The target was oxidation resistance protein 1 from Kickxellaceae, or possibly a single domain of it. Its binding site consisted mostly of strands, with aromatic and aliphatic side chains lying among polar groups.

Target sequence: MDQHGISFHTMLSRCENEKALVLAIRDSNGRVFGAFLNESLRLSPIFYGQGTSFLWKAFRSTPQSRKKDAVKCFSYSGENEYFILCDPDFVAIGGGRGKFGLWFKSDFLHGYSARCPTFNNEPLCLDPSHPKNALPDAQQEFAVAHLELWAFNT

Starting 68-residue minibinder: SLLARLSEIVAKYPDELKESILSLEVLVEIKAIALRNIVKAKYGDAIPEEVIDLSRIELKYYRIKERN

Structure prediction before any mutation:
Amino acid sequence: MDQHGISFHTMLSRCENEKALVLAIRDSNGRVFGAFLNESLRLSPIFYGQGTSFLWKAFRSTPQSRKKDAVKCFSYSGENEYFILCDPDFVAIGGGRGKFGLWFKSDFLHGYSARCPTFNNEPLCLDPSHPKNALPDAQQEFAVAHLELWAFNT
Amino acid sequence: SLLARLSEIVAKYPDELKESILSLEVLVEIKAIALRNIVKAKYGDAIPEEVIDLSRIELKYYRIKERN
Repeated sequence: MDQHGISFHTMLSRCENEKALVLAIRDSNGRVFGAFLNESLRLSPIFYGQGTSFLWKAFRSTPQSRKKDAVKCFSYSGENEYFILCDPDFVAIGGGRGKFGLWFKSDFLHGYSARCPTFNNEPLCLDPSHPKNALPDAQQEFAVAHLELWAFNT
Repeated sequence: SLLARLSEIVAKYPDELKESILSLEVLVEIKAIALRNIVKAKYGDAIPEEVIDLSRIELKYYRIKERN
């Protein structure tokens, strides 16, 4: 479990029996964000999952911001059921209108986050105060610096 | 209390927290939101008192990718 840089298929194999996951990403700009999934990750040709899932972004930690709330949460909107799509080439969480709420490629390098109907989220890789968050078609690409999972035995 | 819950997590997962990109505060807040969602989905507005024990969730940590 303490090996670094594992393959995408190894990640799926290790978490396949888990009941729920927290996915966390730190991008190359130091922003931390992710998802809670009340499901394991598994390859599927269609969306799966539950409305207990959510997207989240962490407030950037600075000496001046240590008193702020820890996360901004984007809960299930009820507009569709596009929770998880786990493809051989990527993972997507939240979807609709041709975009994904959180998307990352199986290379563990490339990703993006867009506003999507499932969670009515803002781009996760932008600070919560960023003016771009308010745009109806907001999206932002990011580079993955770190990626990890916490498994929950619910 | 919050302090008790924070201390329990630190005591159980000290090495994982050192390696994680999540601060203790972020992990605890995500756990709380997740529990609230699960409880609401399972019980709706009629929450039984025994649901209180659901806060005893075991955690496992998986480092997938480390910086470029």

The binder began with a loop and its third helix against a hydrophobic surface that included target Ala24, Phe54 and Trp56, while its C-terminal strand made backbone hydrogen bonds along target Ala145 to Asn153. Each mutant was built on and compared with the template, meaning the best design so far. All structures and outcomes were computed rather than measured, and may be mistaken.

## Mutant 1: I21W

The I21W variant was predicted to bind the target less tightly than the template. Ile21, in the binder's loop, had rested against target Ala24, Ile25, Arg26, His146 and Glu148. Tryptophan also reached Val32 and Leu147, but neighboring binder Leu22 lost target Trp56, suggesting that the bulky ring disturbed the loop's fit.

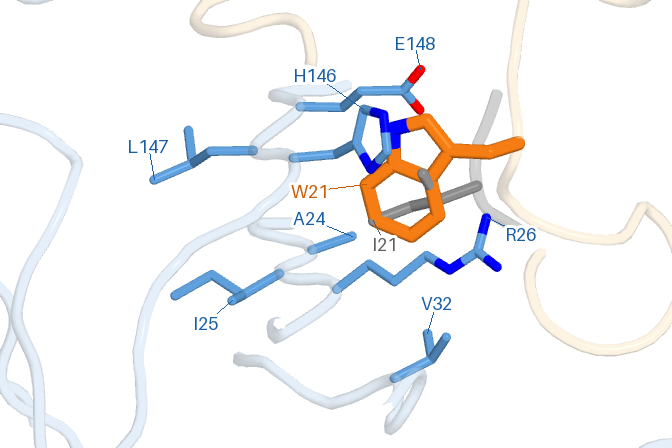
I21W, with the old side chain gray, the new one orange and target residues, including Ala24, Arg26 and Glu148, blue. Dashes in these pictures mark polar contacts in a single prediction; the discussion ignores those that don't recur across predictions.

## Mutant 2: E16A

According to the prediction, E16A made the binder no better or worse at holding the target. Glu16, in the binder's second helix, had leaned on target Trp150, and alanine still did. The carboxylate therefore seemed dispensable.

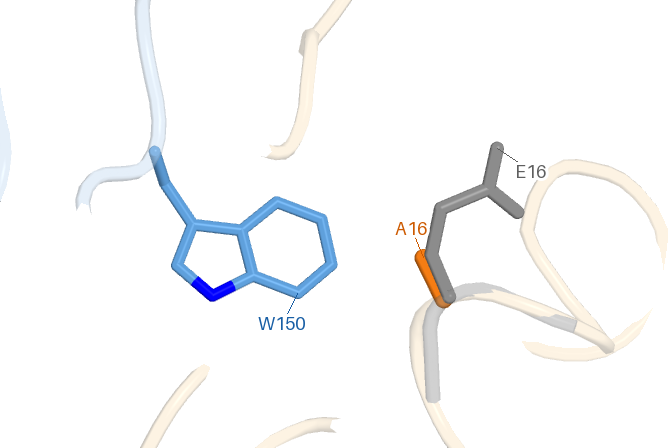
E16A beside target Trp150.

## Mutant 3: I33E

Upon I33E, the complex was expected to form less readily. Ile33, in the binder's third helix, had covered target Phe54 and Cys73. Glutamate kept these neighbors and hydrogen-bonded to target Ser75, but placing a charge against a nonpolar patch probably cost more than that bond returned. The binder's strand also lost hydrogen bonds to target Ile6 and Phe108.

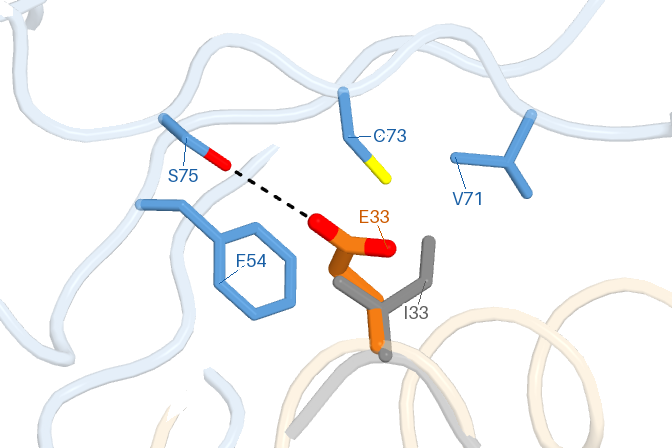
I33E with target Phe54, Cys73 and Ser75.

## Mutant 4: E58W

With E58W, the binder's modelled hold on the target was essentially unchanged. Glu58, in the binder's strand, had paired with target Asn153 through the backbone. Tryptophan preserved that hydrogen bond and also lay against Asn153, a small polar partner that presumably offered the ring little.

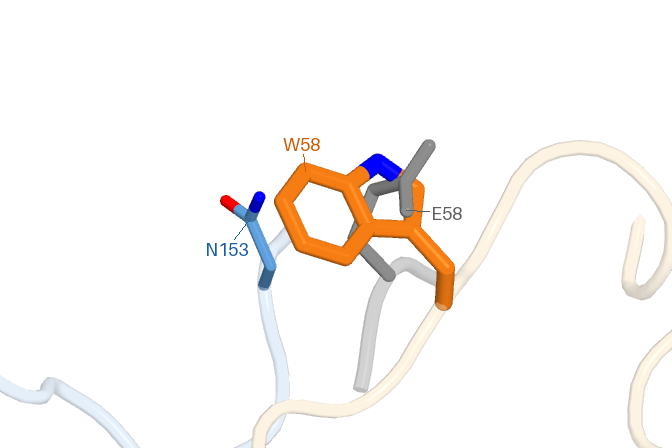
E58W beside target Asn153.

## Mutant 5: L22Q

Predicted affinity for L22Q was severely compromised. Leu22, in the binder's loop, had nestled against target Ala24 and Trp56. The glutamine mutant could not be placed reliably on the target, so its contacts were unknown. A polar amide was plausibly a poor substitute for leucine on this hydrophobic surface.

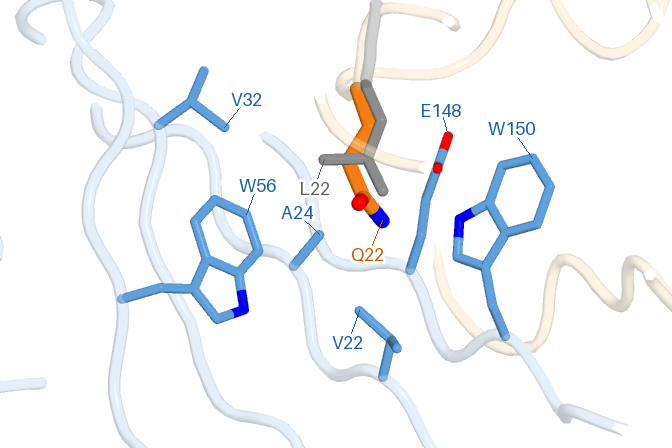
L22Q with target residues including Ala24, Trp56 and Trp150.

## Mutant 6: E25G

The computed interaction between the target and the E25G variant suffered. Glu25, in the binder's third helix, had only grazed target Ala70, and glycine made no lasting contact. Nearby, binder Val26 lost target Trp56 and binder Glu29 lost Ala70, but the same losses had been harmless with E16A. A likelier cause was glycine's flexibility, which tends to destabilize helices.

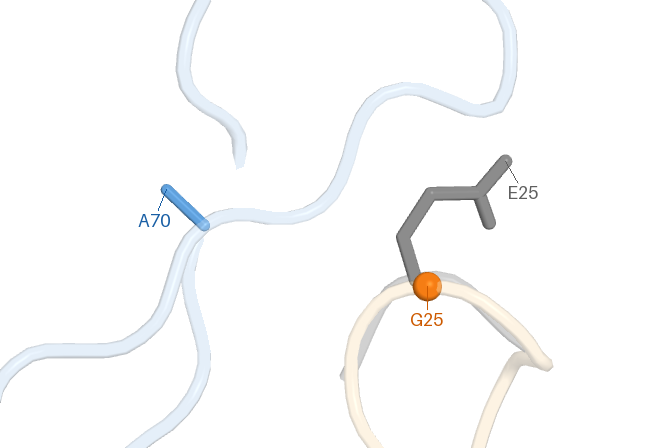
E25G beside target Ala70.

## Mutant 7: I30F

The I30F variant was predicted to bind more tightly than the template, still the starting design. Ile30, in the binder's third helix, had sat against target Val22, Phe54 and Trp56. Phenylalanine retained these and reached Phe36, perhaps filling the aromatic patch more fully. Binder Ile33 and Ala34 also gained target Phe36 and Phe152, respectively. This mutant became the template.

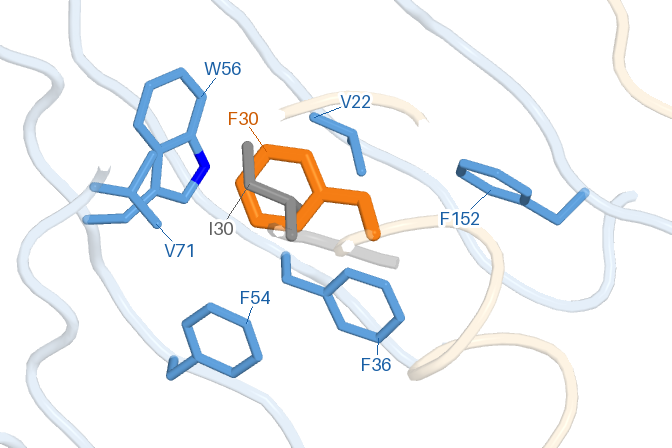
I30F among target Val22, Phe36, Phe54 and Trp56.

## Mutant 8: I64L

According to the prediction, I64L made the binder far worse at holding the target. Ile64, in the binder's strand, had fitted among target Ile6, Met11, Phe108, Leu147, Glu148 and Leu149. Leucine kept the backbone bond to Leu147 but lost Ile6, Glu148 and Leu149. As the side chains are isomers, shape probably mattered: isoleucine branches nearer the backbone, which also suits a strand.

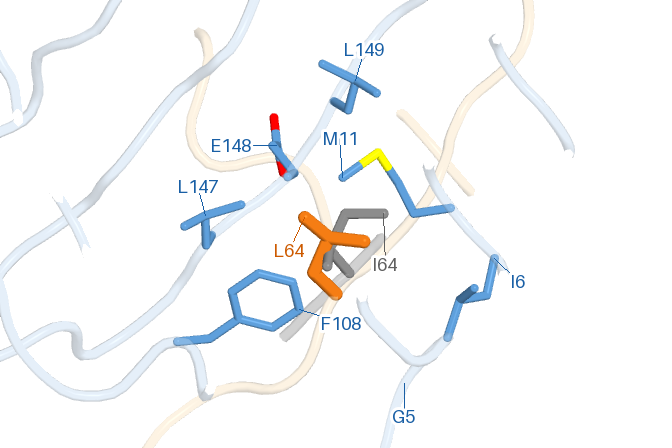
I64L among target Ile6, Met11, Phe108 and Leu147 to Leu149.

## Mutant 9: I21P

Upon I21P, the complex was predicted to form much less readily. Proline in the binder's loop still touched target Arg26, Val32 and His146, but gave up Ala24, Ile25 and Glu148, including the backbone hydrogen bond to Glu148. Binder Glu16 and Ser20 also lost target Trp150. Proline has no backbone NH and restricts the chain, so it likely both broke that bond and reshaped the loop.

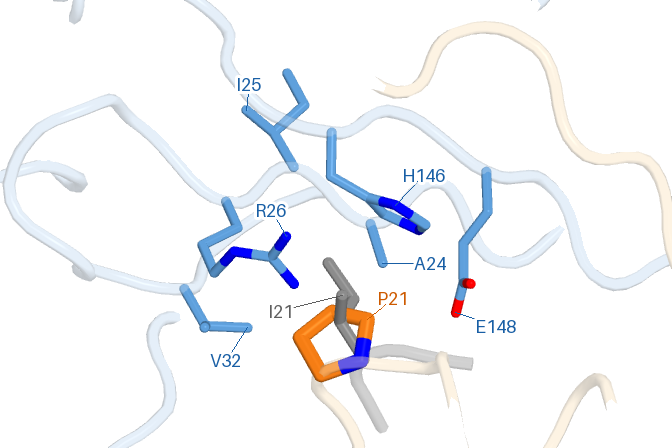
I21P with target Ala24, Arg26, His146 and Glu148.

## Mutant 10: I57L

With I57L, the computed hold on the target stayed about the same. Ile57, in the loop before the binder's strand, had touched target Phe152. Leucine kept that contact and added Asn153, so this position seemed less sensitive to branching than binder position 64.

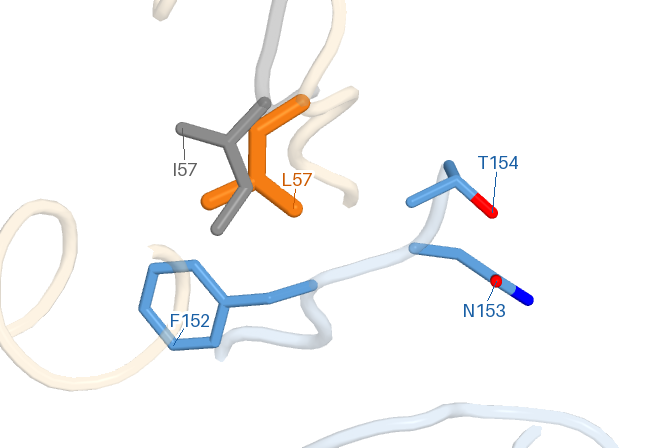
I57L near target Phe152, Asn153 and Thr154.

## Mutant 11: K31I

Predicted affinity for K31I was improved. Lys31, in the binder's third helix, had lain against target Phe152. Isoleucine met the same ring without carrying a charge, probably a better match for its nonpolar face. Among shifts elsewhere, binder Leu17 gained target Trp150 and binder Phe30 gained target Val71, while binder Ile33 lost target Phe36. The mutation joined I30F in the template.

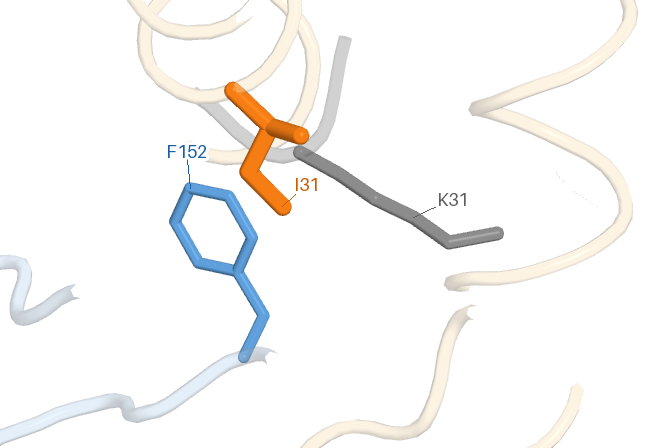
K31I beside target Phe152.

## Mutant 12: I57L

The modelled interaction between the target and the I57L variant was largely unaffected on this new template. Binder Ile57 now only brushed target Asn153, whereas leucine reached Phe152. Regaining that ring from the loop apparently added little.

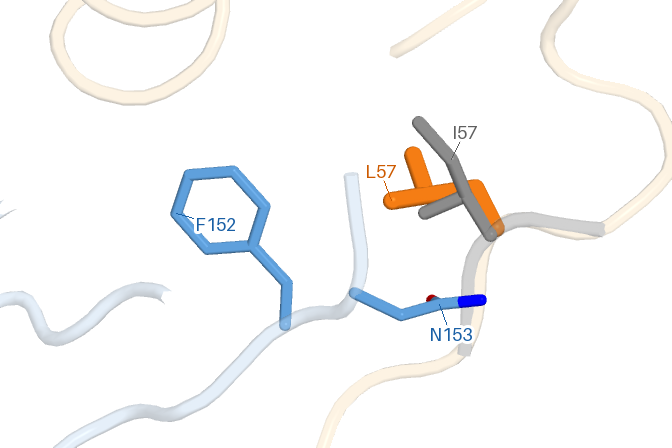
I57L near target Phe152 and Asn153.

## Mutant 13: R67N

The R67N variant was expected to bind about as tightly as the template. At the end of the binder's strand, arginine and asparagine both touched target Ala145 and paired with its backbone. The contact seemed to need neither arginine's length nor its charge.

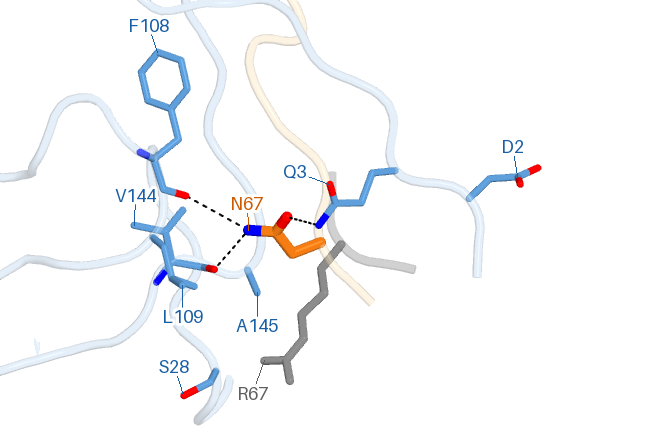
R67N with target residues including Val144 and Ala145.

## Mutant 14: F30I

According to the prediction, F30I left the binder no better or worse at holding the target. The restored isoleucine in the third helix touched target Val22, Phe54, Trp56 and Val71, just as phenylalanine had. In this template binder Phe30 no longer reached target Phe36, which may explain why its earlier advantage had faded. The template kept Phe30.

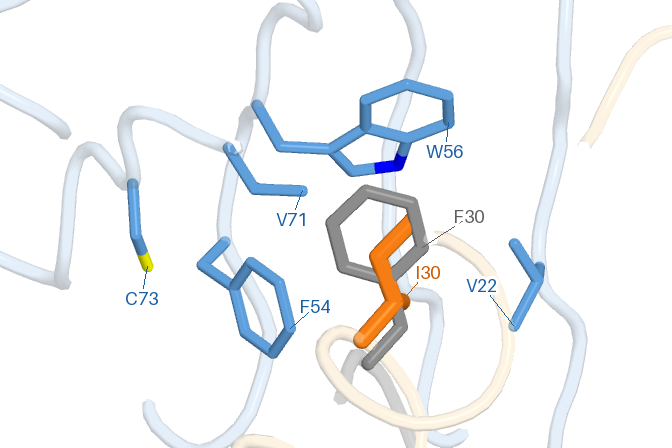
F30I among target Val22, Phe54, Trp56 and Val71.

## Mutant 15: E58W

Upon E58W, now alongside I30F and K31I, the complex was predicted to form about as readily. The binder's strand kept its backbone bond to target Asn153, and tryptophan again rested on that residue, while binder Leu59 lost target Phe152. As before, the backbone appeared to matter more than the side chain.

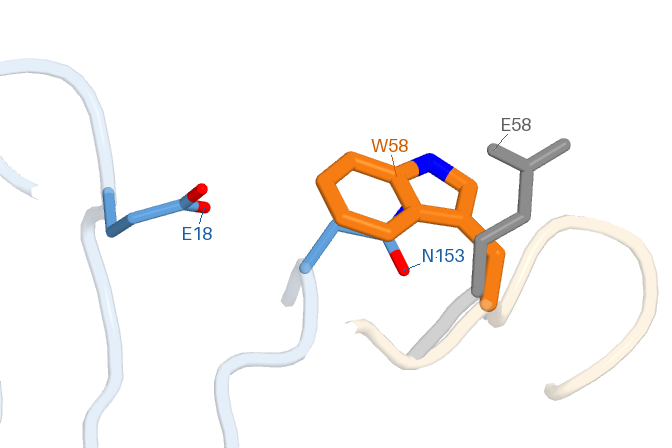
E58W with target Glu18 and Asn153.

## Mutant 16: Y61S

With Y61S, the predicted hold on the target was much the same. Tyr61, in the binder's strand, had hydrogen-bonded to target Glu148 and lain against both it and Trp150. Serine kept only Trp150. The contacts did not clearly explain why the loss was tolerated.

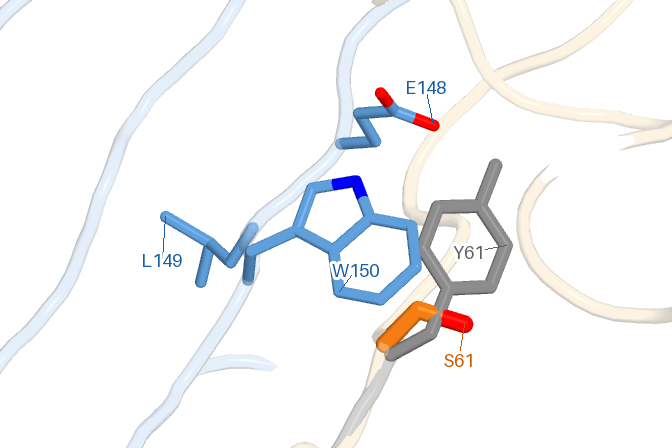
Y61S with target Glu148, Leu149 and Trp150.

## The final design and what the predictions favored

The best design carried I30F and K31I, and was predicted to bind far better than the starting binder.

Final sequence: SLLARLSEIVAKYPDELKESILSLEVLVEFIAIALRNIVKAKYGDAIPEEVIDLSRIELKYYRIKERN

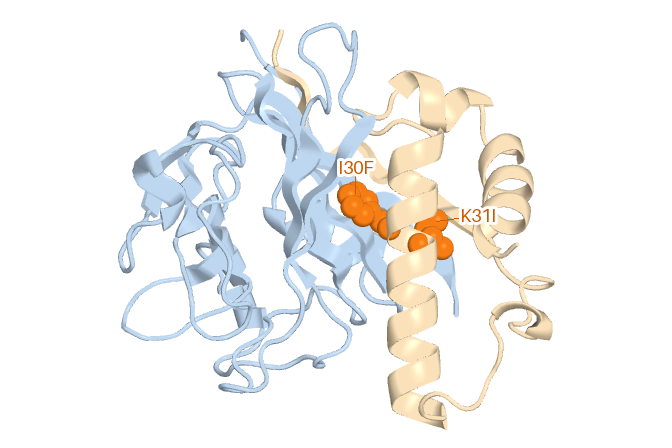
The whole final complex, with the target pale blue, the binder pale orange and the side chains changed by I30F and K31I as orange spheres.

The predictions favored a hydrophobic face on the binder's third helix. Isoleucine was preferred to lysine at position 31, against target Phe152, and to glutamate at position 33, against target Phe54. Position 30 suited a large nonpolar residue over target Val22, Phe54 and Trp56, with phenylalanine ahead at first and isoleucine comparable once Ile31 was present. Glycine at position 25 was disfavored despite lying at the fringe of the interface.

The largest predicted losses came in the binder's loop and strand. The loop did best with Ile21, whose backbone could bond to target Glu148, and with nonpolar Leu22; tryptophan or proline at 21 and glutamine at 22 were changes to avoid. The strand favored isoleucine at position 64, where even leucine fared much worse. Binder positions 16, 57, 58, 61 and 67 tolerated the substitutions tried, with the backbone hydrogen bonds at 58 and 67 preserved.